# Shaping a minibinder against a DUF3299 protein

The target is a DUF3299 domain-containing protein from Flavobacteriales, and the sequence here may be just one domain of it. The site combines strand residues with neighbouring loops, mixing hydrophobic and charged side chains.

Target sequence: MRKILFSLLVICFAQGAFAQKQLVWQLLGMTTYQTDPGDSGELNYSPQFPAVLETQFEGEEVVISGYLIPIDLEAGKYALSKNPFTSCFFCGNAGPETVMELHFSENPGRFATDEYLMIKGTLQLNRNGSGLFFVLRNAEIHG

Starting binder, 66 residues: SYKLLQEKEVKTKKGIYLAEVVEDENGKYYLRMKRKKTGKIVMEEPVKNPESGLNPNFLQIFKLIQ

Modelled complex:
């Protein structure tokens, strides 16, 4: 059964190669994680990603919408968030599965806090806890 | 002229930052992240109230991204 499923996924992947994949927070939110106190009391995260994310989205060009947050303008660090920063950034039990690192290919220029944008880029999944779970490389504003 | 309401040190791999909640002359609140050594503001974003500005979850995300 897994061999048949793998073959079907390869066929579907080839047919979708000329279309961008839509990534949604609901799928990213299926990511679970364990929290481990670090050597100095910091929290380390050990994520477990849904299989669909690993097999169909990792390494692919994707599009996703969210609220753009400048984290460190000097270092060019930005995030895309499921939730707006100015109203309710971490309502409920929101955590690192609701935020994504953005590595823009070019300086994105000016934008307002919590501007809701569609971002295109290559999805990277971080498993080692040295950053956020999700990274969008070669990111650009789509839209 | 800003009025400083709260300040907290945030240690990161890239050094120490100050997380500051400030109030402007119109009564609006902002979170700003500032390098402690140089005073350079690297992020300034509006927040609804002072408690929202120093959210520990945001500070953890800030540390992870550095």
């Amino acid at each position: 059964m897994r061999k048949i499923l793998f073959s079907l996924l390869v066929i579907c992947f080839a047919q979708g190669a000329f279309a961008q994949k839509q990534l949604v927070w609901q799928l990213l939110g299926m990511t679970t994680y364990q929290t481990d106190p670090g050597d100095s009391g910091e929290l380390n995260y050990s994520p477990q990603f849904p299989a669909v994310l690993e097999t169909q989205f990792e390494g692919e060009e994707v599009v996703i919408s969210g609220y753009l947050i400048p984290i460190d303008l000097e270092a060019g660090k930005y995030a895309l968030s499921k939730n707006p920063f100015t109203s309710c950034f971490f309502c409920g039990n929101a955590g690192p599965e609701t935020v994504m690192e953005l590595h823009f290919s070019e300086n994105p220029g000016r934008f307002a806090t919590d501007e809701y944008l569609m971002i295109k880029g290559t999805l990277q999944l971080n498993r080692n806890g040295s950053g956020l779970f999700f990274v969008l490389r070669n990111a650009e504003i789509h839209g | 002229s800003y009025k400083l309401l709260q300040e907290k040190e945030v240690k990161t791999k890239k050094g120490i930052y100050l997380a500051e909640v400030v109030e402007d002359e119109n009564g609006k609140y902002y979170l700003r992240m500032k390098r402690k050594k140089t005073g350079k503001i690297v992020m300034e974003e509006p927040v609804k109230n002072p408690e929202s500005g120093l959210n520990p979850n945001f500070l953890q995300i800030f540390k992870l991204i550095q």

Every structure here is computed, and every effect reflects how a predicted interface is rated, not a measurement.

## The helix and the neighbouring strand

Q: The binder's Asn57, in its helix, rests against the target's Phe90. What does N57I do?

A: Predicted binding is weaker, and the model cannot place the binder with confidence. A greasy side chain looks a natural partner for phenylalanine, but this position may need the small polar amide.

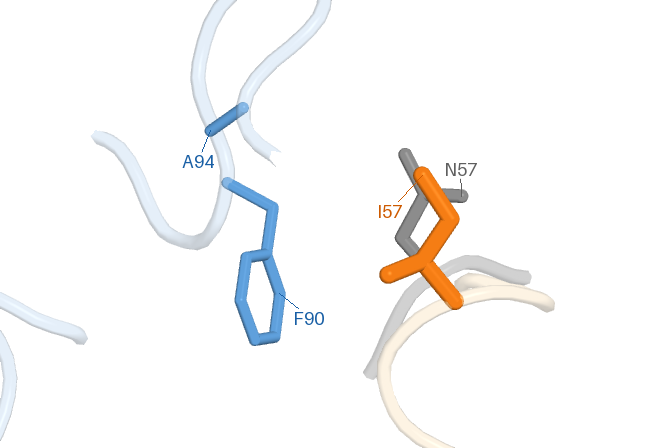
N57I near the target's Phe90 and Ala94, with the old side chain gray, the new one orange and target residues blue. Each close-up shows one of several predicted models, with close polar atoms joined by dashes; the text follows the consensus of the predictions, so the two can differ.

Q: The binder's Glu45, on strand 4, lies against target Pro70, Phe85 and Thr113, hydrogen-bonding to the threonine. Loop residue Ser52 has no steady partner, and helical Leu64 touches target Tyr45, Gly131 and Leu132. How do E45L, S52Q and L64Q fare?

A: Predicted binding is stronger, and this becomes the running best. Leu45 keeps the same neighbours without the hydrogen bond, plausibly suiting that largely nonpolar patch. Gln52 and Gln64 hydrogen-bond to the target backbone at Thr86 and Gly131, respectively, and Asn57 now does so at Phe89. The substitutions share the credit.

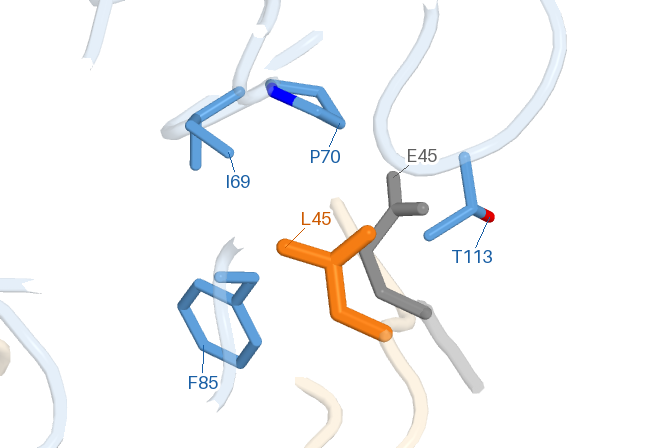
E45L with the target's Ile69, Pro70, Phe85 and Thr113.

Q: The binder's loop residue Lys40 forms a salt bridge with target Glu74, Leu45 covers the Pro70 patch, and Asn57 bonds to Phe89. What follows from K40L, L45I and N57Q?

A: This variant is expected to be a far weaker binder. Leu40 touches Glu74 without the bridge, Ile45 retains only Phe85, and Gln57 moves to target Leu43. Even similar side chains can have the wrong reach, it seems.

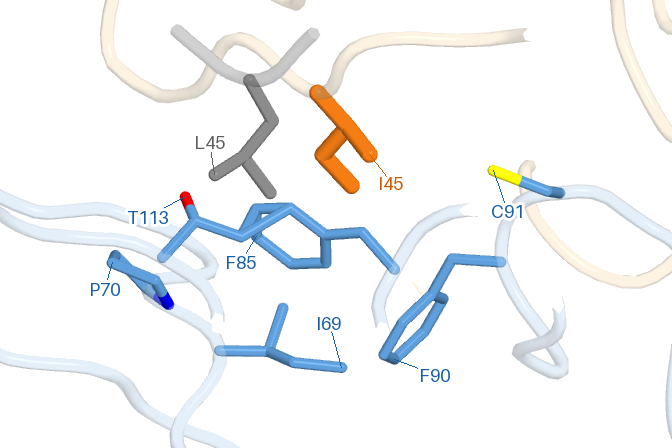
L45I among the target's Ile69, Pro70, Phe85 and Thr113.

Q: Next to the binder's Leu45, Pro46 grazes target Phe85, Thr86 and Thr113. Its Phe58 meets target Ile71 and Phe90, and Ile65 meets Ile71, Lys77 and Glu101. What about L45A, P46V, F58L and I65D?

A: Predicted binding weakens. Ala45 loses Pro70, Val46 remains marginal, Leu58 loses Ile71, and Asp65 has no steady partner. Reduced hydrophobic coverage is a likely cause.

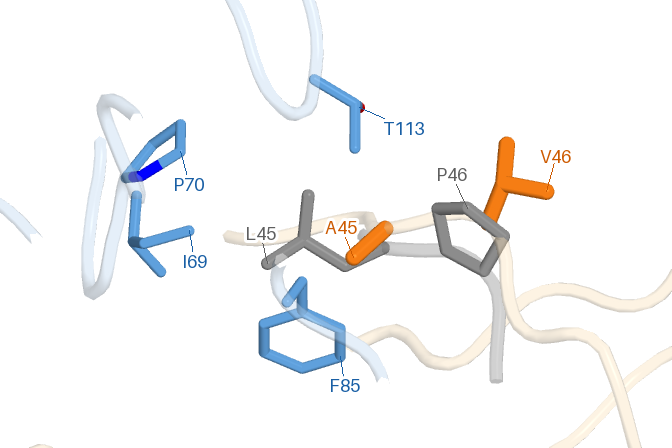
L45A and P46V near the target's Pro70, Phe85 and Thr113.

## The Phe85 edge and the helix face

Q: The binder's Leu31, on strand 3, only brushes target Phe85. Does L31F matter?

A: It yields stronger predicted binding and a new running best. Phe31 also makes only slight contact here, while binder Met43 gains Pro70 and a few contacts elsewhere lapse. The ring may help arrange nearby residues, but the contacts offer no clear explanation.

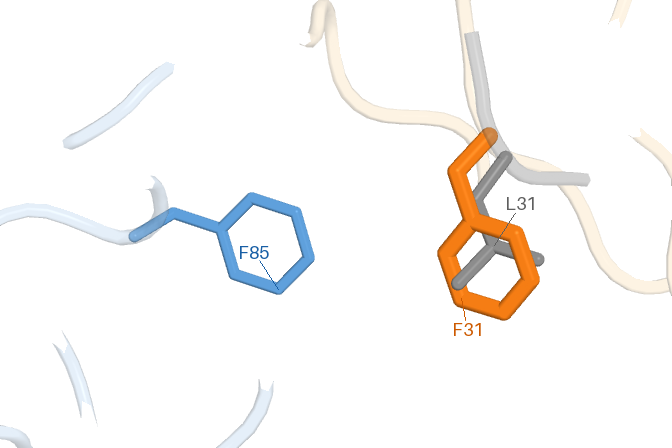
L31F beside the target's Phe85.

Q: The binder's Tyr17, on strand 2, grazes target Asp72, Asn57 bonds to Phe89, and helical Ile61 sits against Phe90, Gly131 and Leu132. What do Y17L, N57H and I61F bring?

A: Much weaker predicted binding, with no dependable docking arrangement. Rings at 57 and 61 might crowd the helix face, though Y17L could also contribute.

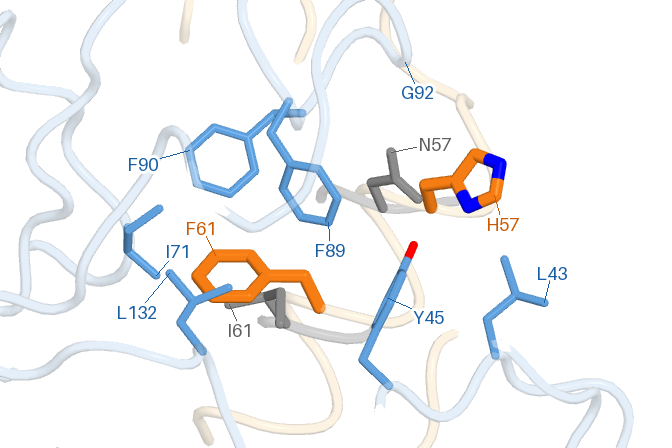
I61F and N57H near the target's Phe89, Phe90 and Leu132.

Q: The binder's Lys11 and Glu20, on strands 1 and 2, have no steady target contact. Lys40 pairs with Glu74, and Ile65 touches Ile71, Lys77 and Glu101. How do K11P, E20Q, K40L and I65L compare?

A: The variant is expected to be a stronger binder, and all four substitutions enter the running best. Pro11 and Gln20 stay off the target, Leu40 touches Glu74, and Leu65 keeps only Glu101. Binder Gln66 regains a hydrogen bond to Asp72. The contacts explain little, but the Lys40 salt bridge appears dispensable.

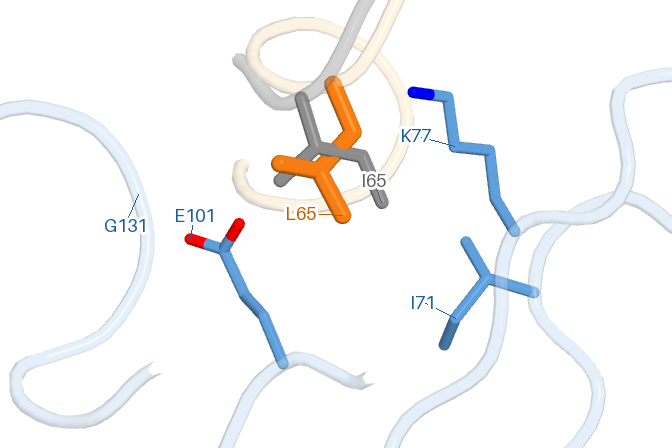
I65L with the target's Ile71, Lys77, Glu101 and Gly131.

Q: On the binder's helix, Phe58 and Ile61 both touch target Phe90, and Leu65 touches Glu101. What happens with F58Y, I61Y and L65F?

A: Predicted binding is far weaker. Yet Tyr58 hydrogen-bonds to the Ile71 backbone, Tyr61 adds Ile71 and Glu101, and Phe65 adds Ile71 and Lys77. These rings may be competing for room around Ile71.

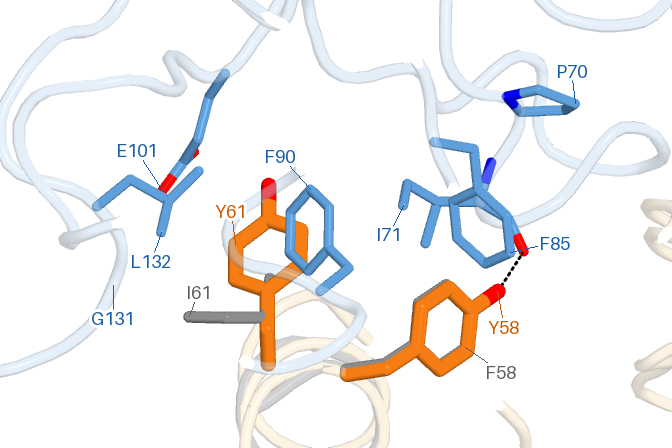
I61Y and F58Y near the target's Ile71, Phe90, Glu101 and Leu132.

Q: The binder's Phe58 lies on target Ile71 and Phe90, Ile61 on Phe90, Gly131 and Leu132, and terminal Gln66 bonds to Asp72. What comes of F58I, I61F and Q66R?

A: A far weaker binder is expected, and its placement is uncertain. Swapping phenylalanine and isoleucine preserves composition but probably spoils the fit; the arginine's role is unresolved.

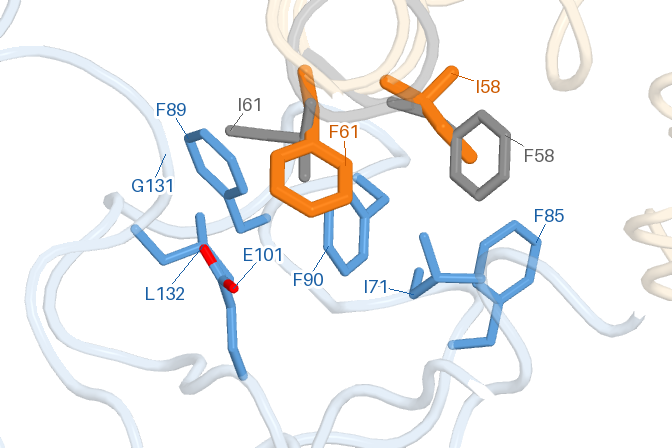
I61F and F58I near the target's Ile71, Phe85, Phe90 and Leu132.

## The Thr86 loop and the surrounding surface

Q: The binder's Gln52 rests on target Thr86 and hydrogen-bonds to its backbone. What does Q52V change?

A: Predicted binding becomes much weaker. Valine touches Cys91 instead and has no side-chain group for hydrogen bonding, suggesting that the bond to Thr86 matters.

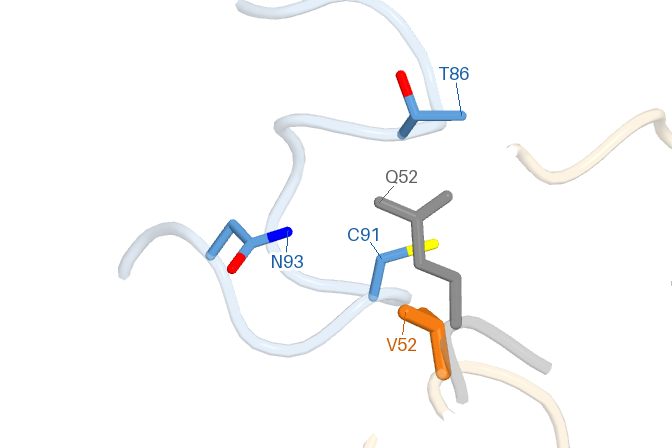
Q52V with the target's Thr86, Cys91 and Asn93.

Q: The binder's Leu40 touches target Glu74, Leu45 the Pro70 patch, Ile61 the surface from Phe90 to Leu132, and Gln66 bonds to Asp72. Where do L40A, L45K, I61M and Q66S lead?

A: To weaker predicted binding. Ala40 loses contact, Lys45 loses Thr113, Met61 trades Gly131 for Ile71, and Ser66 merely grazes Asp72. Several small losses may add up.

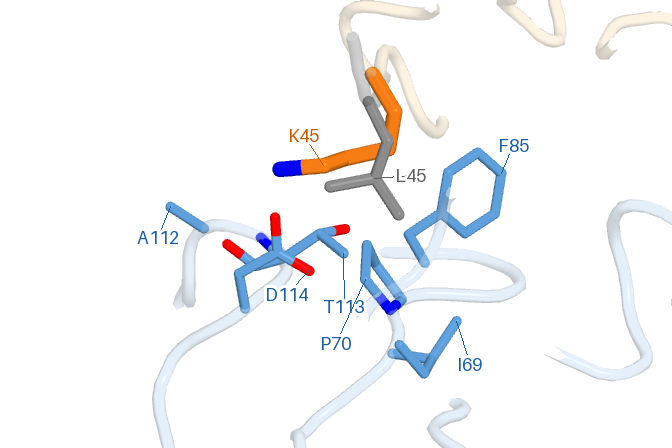
L45K near the target's Pro70, Phe85, Thr113 and Asp114.

Q: The binder's Leu65 meets target Glu101. How does L65Y fare?

A: It is expected to be a weaker binder, although tyrosine reaches Ile71 and Lys77 as well. Isoleucine touched those too, so a longer contact list is a poor guide here; the ring may simply be too bulky.

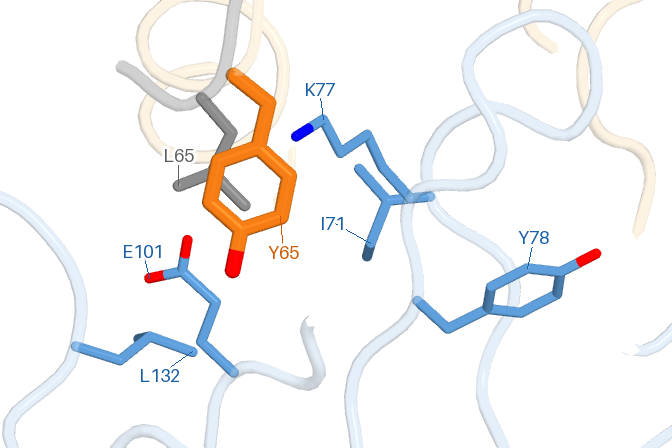
L65Y among the target's Ile71, Lys77, Glu101 and Leu132.

## The helix and its backbone partners

Q: The binder's Met43, on strand 4, touches target Pro70 and Ile71, and Phe58 touches Ile71 and Phe90. Asn57 and Gln64 bond to the Phe89 and Gly131 backbone. What do M43F, N57E, F58P and Q64E do?

A: Predicted binding is much weaker, and no reliable complex emerges. Proline could disturb the helix, and glutamates cannot donate hydrogen bonds as the amides can.

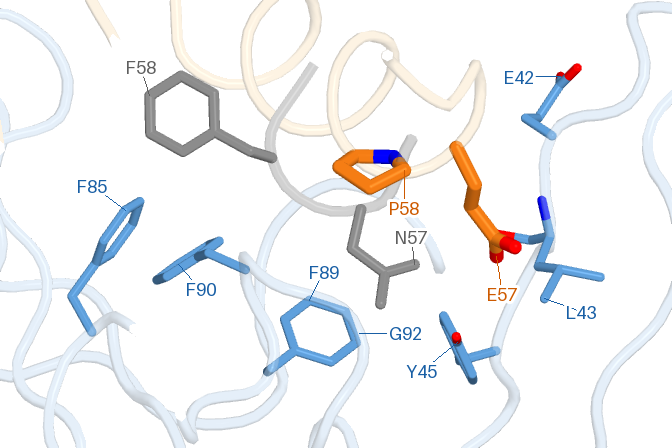
N57E and F58P, with the variant laid onto the earlier design's pose, near the target's Phe85, Phe89 and Phe90.

Q: In the running best, binder Phe31 now sits against target Phe85, while Asn57 and Gln64 hold their backbone bonds. What about F31Y, N57D and Q64E?

A: Expect a far weaker binder, which the model cannot dock convincingly. The acids nearly match the amides in shape, so charge or lost hydrogen-bond donors are plausible causes, though the tyrosine hydroxyl may contribute.

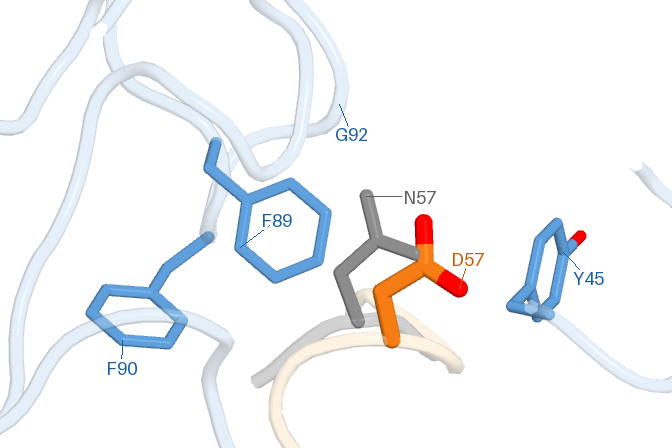
N57D near the target's Tyr45, Phe89, Phe90 and Gly92.

## The rim and the hydrophobic centre

Q: The binder's Arg35, on strand 3, forms a salt bridge with target Glu74, and Leu45 covers the Pro70 patch. Helical Gln60 touches Glu42 and bonds to the Leu43 backbone, and Gln66 bonds to Asp72. What results from R35A, L45R, Q60F and Q66S?

A: Predicted binding is about the same, and the running best stands. Ala35 and Ser66 lose contact, while Phe60 lies against Leu43 and Gly131. Arg45 keeps leucine's neighbours and adds a salt bridge to Asp114. Gains and losses may cancel.

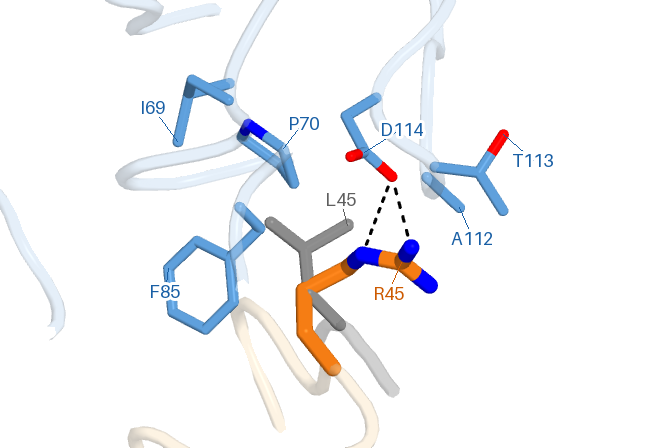
L45R with the target's Pro70, Phe85, Thr113 and Asp114.

Q: The binder's helical Phe62 lies against target Ile71 and Asp72. What is the effect of F62M?

A: Predicted binding is far weaker, with no trustworthy placement. Methionine is hydrophobic too, so the ring's broad, rigid shape probably matters, for the interface or the binder's own fold.

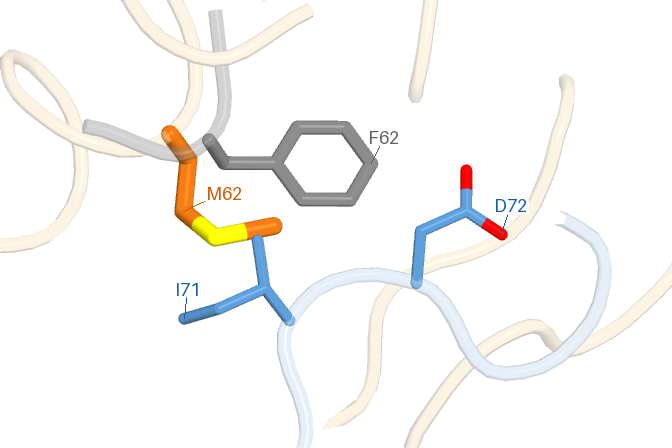
F62M beside the target's Ile71 and Asp72.

Q: The binder's Leu40 touches target Glu74, Ile61 touches Phe90, Gly131 and Leu132, and Gln52 and Gln64 bond to the target backbone. How do L40Q, Q52L, I61A and Q64R perform?

A: The variant is expected to be a much weaker binder. Gln40 keeps Glu74, but Ala61 retains only Phe90, and Leu52 and Arg64 just skim the surface. Lost backbone bonds and thinner packing are likely contributors.

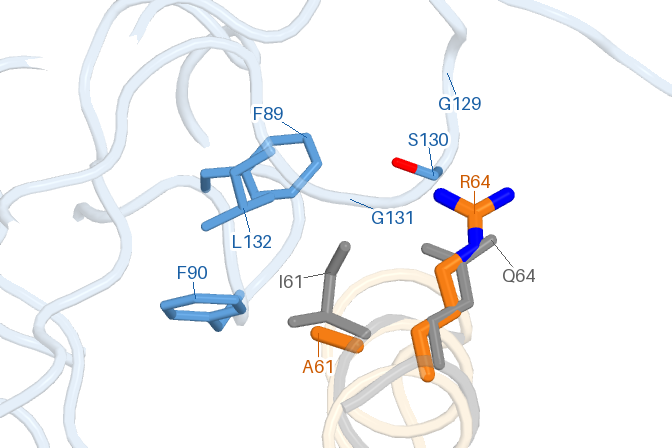
Q64R and I61A near the target's Phe90, Ser130, Gly131 and Leu132.

## The binder's loop and strand edge

Q: Binder Gln52 still bonds to the backbone of target Thr86. What does Q52Y do?

A: It makes predicted binding far weaker. Tyrosine settles on Cys91, as valine did, and binder Asn55 gains a bond to that residue's backbone. Neither apparently replaces the link to Thr86.

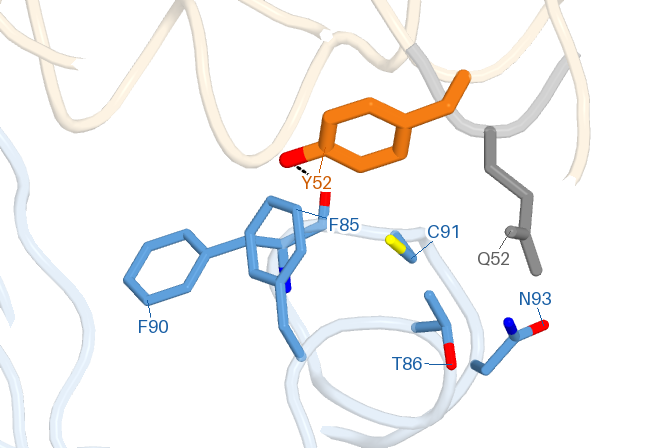
Q52Y near the target's Thr86, Phe90 and Cys91.

Q: The binder's Val42, on strand 4, touches target Asp72 and pairs backbone to backbone with Leu73. Gln52 bonds to Thr86, and Ile61 meets Phe90, Gly131 and Leu132. What follows from V42H, Q52M and I61T?

A: Much weaker predicted binding. His42 hydrogen-bonds to Asp72 and Glu74, but the Leu73 pairing disappears. Met52 touches Thr86 without bonding, and Thr61 loses Gly131. The new side-chain bonds seem unable to offset these losses.

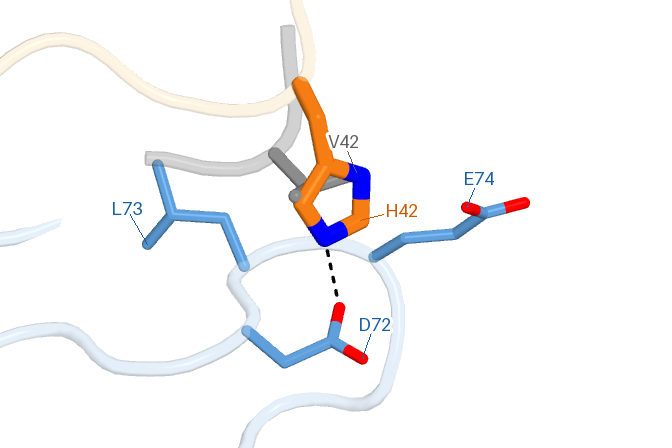
V42H with the target's Asp72, Leu73 and Glu74.

## What the target asks of a binder

The overall best carries K11P, E20Q, L31F, K40L, E45L, S52Q, L64Q and I65L. Its modelled interface is confident, and its predicted binding is far stronger than the starting design's.

Final sequence: SYKLLQEKEVPTKKGIYLAQVVEDENGKYYFRMKRKKTGLIVMELPVKNPEQGLNPNFLQIFKQLQ

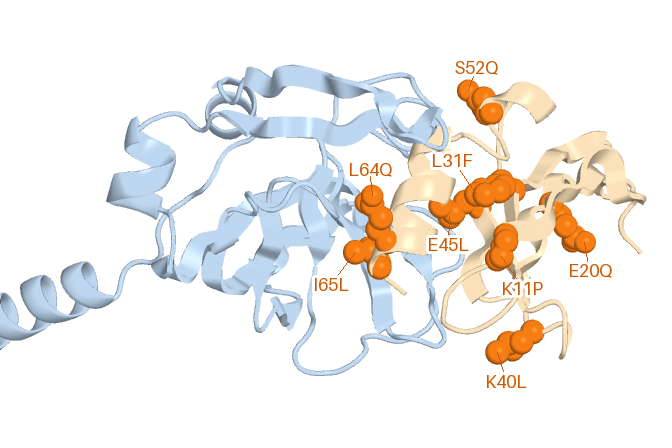
The final complex, with the target pale blue, the binder pale orange and side chains that differ from the start as orange spheres.

The predictions favor a closely fitted hydrophobic centre over the target's Pro70, Ile71, Phe85, Phe90 and Leu132. The binder supplies rings at 31, 58 and 62, methionine at 43, isoleucine at 61, and a side chain at 45 that spans Pro70, Phe85 and Thr113, such as leucine or perhaps arginine. Val42 adds backbone pairing with target Leu73.

Around that centre, they favor neutral amides that bond to the target backbone: Gln52 to Thr86, Asn57 to Phe89 and Gln64 to Gly131. Single substitutions support Phe31, Gln52, Asn57, Phe62 and leucine over tyrosine at 65; the other preferences are less certain, coming from combined changes or contacts alone. Individual salt bridges to Glu74 look negotiable.

The predictions argue against replacing those amides, putting rings at 61 or 65, shrinking the central side chains, and treating extra contacts as evidence of a better fit.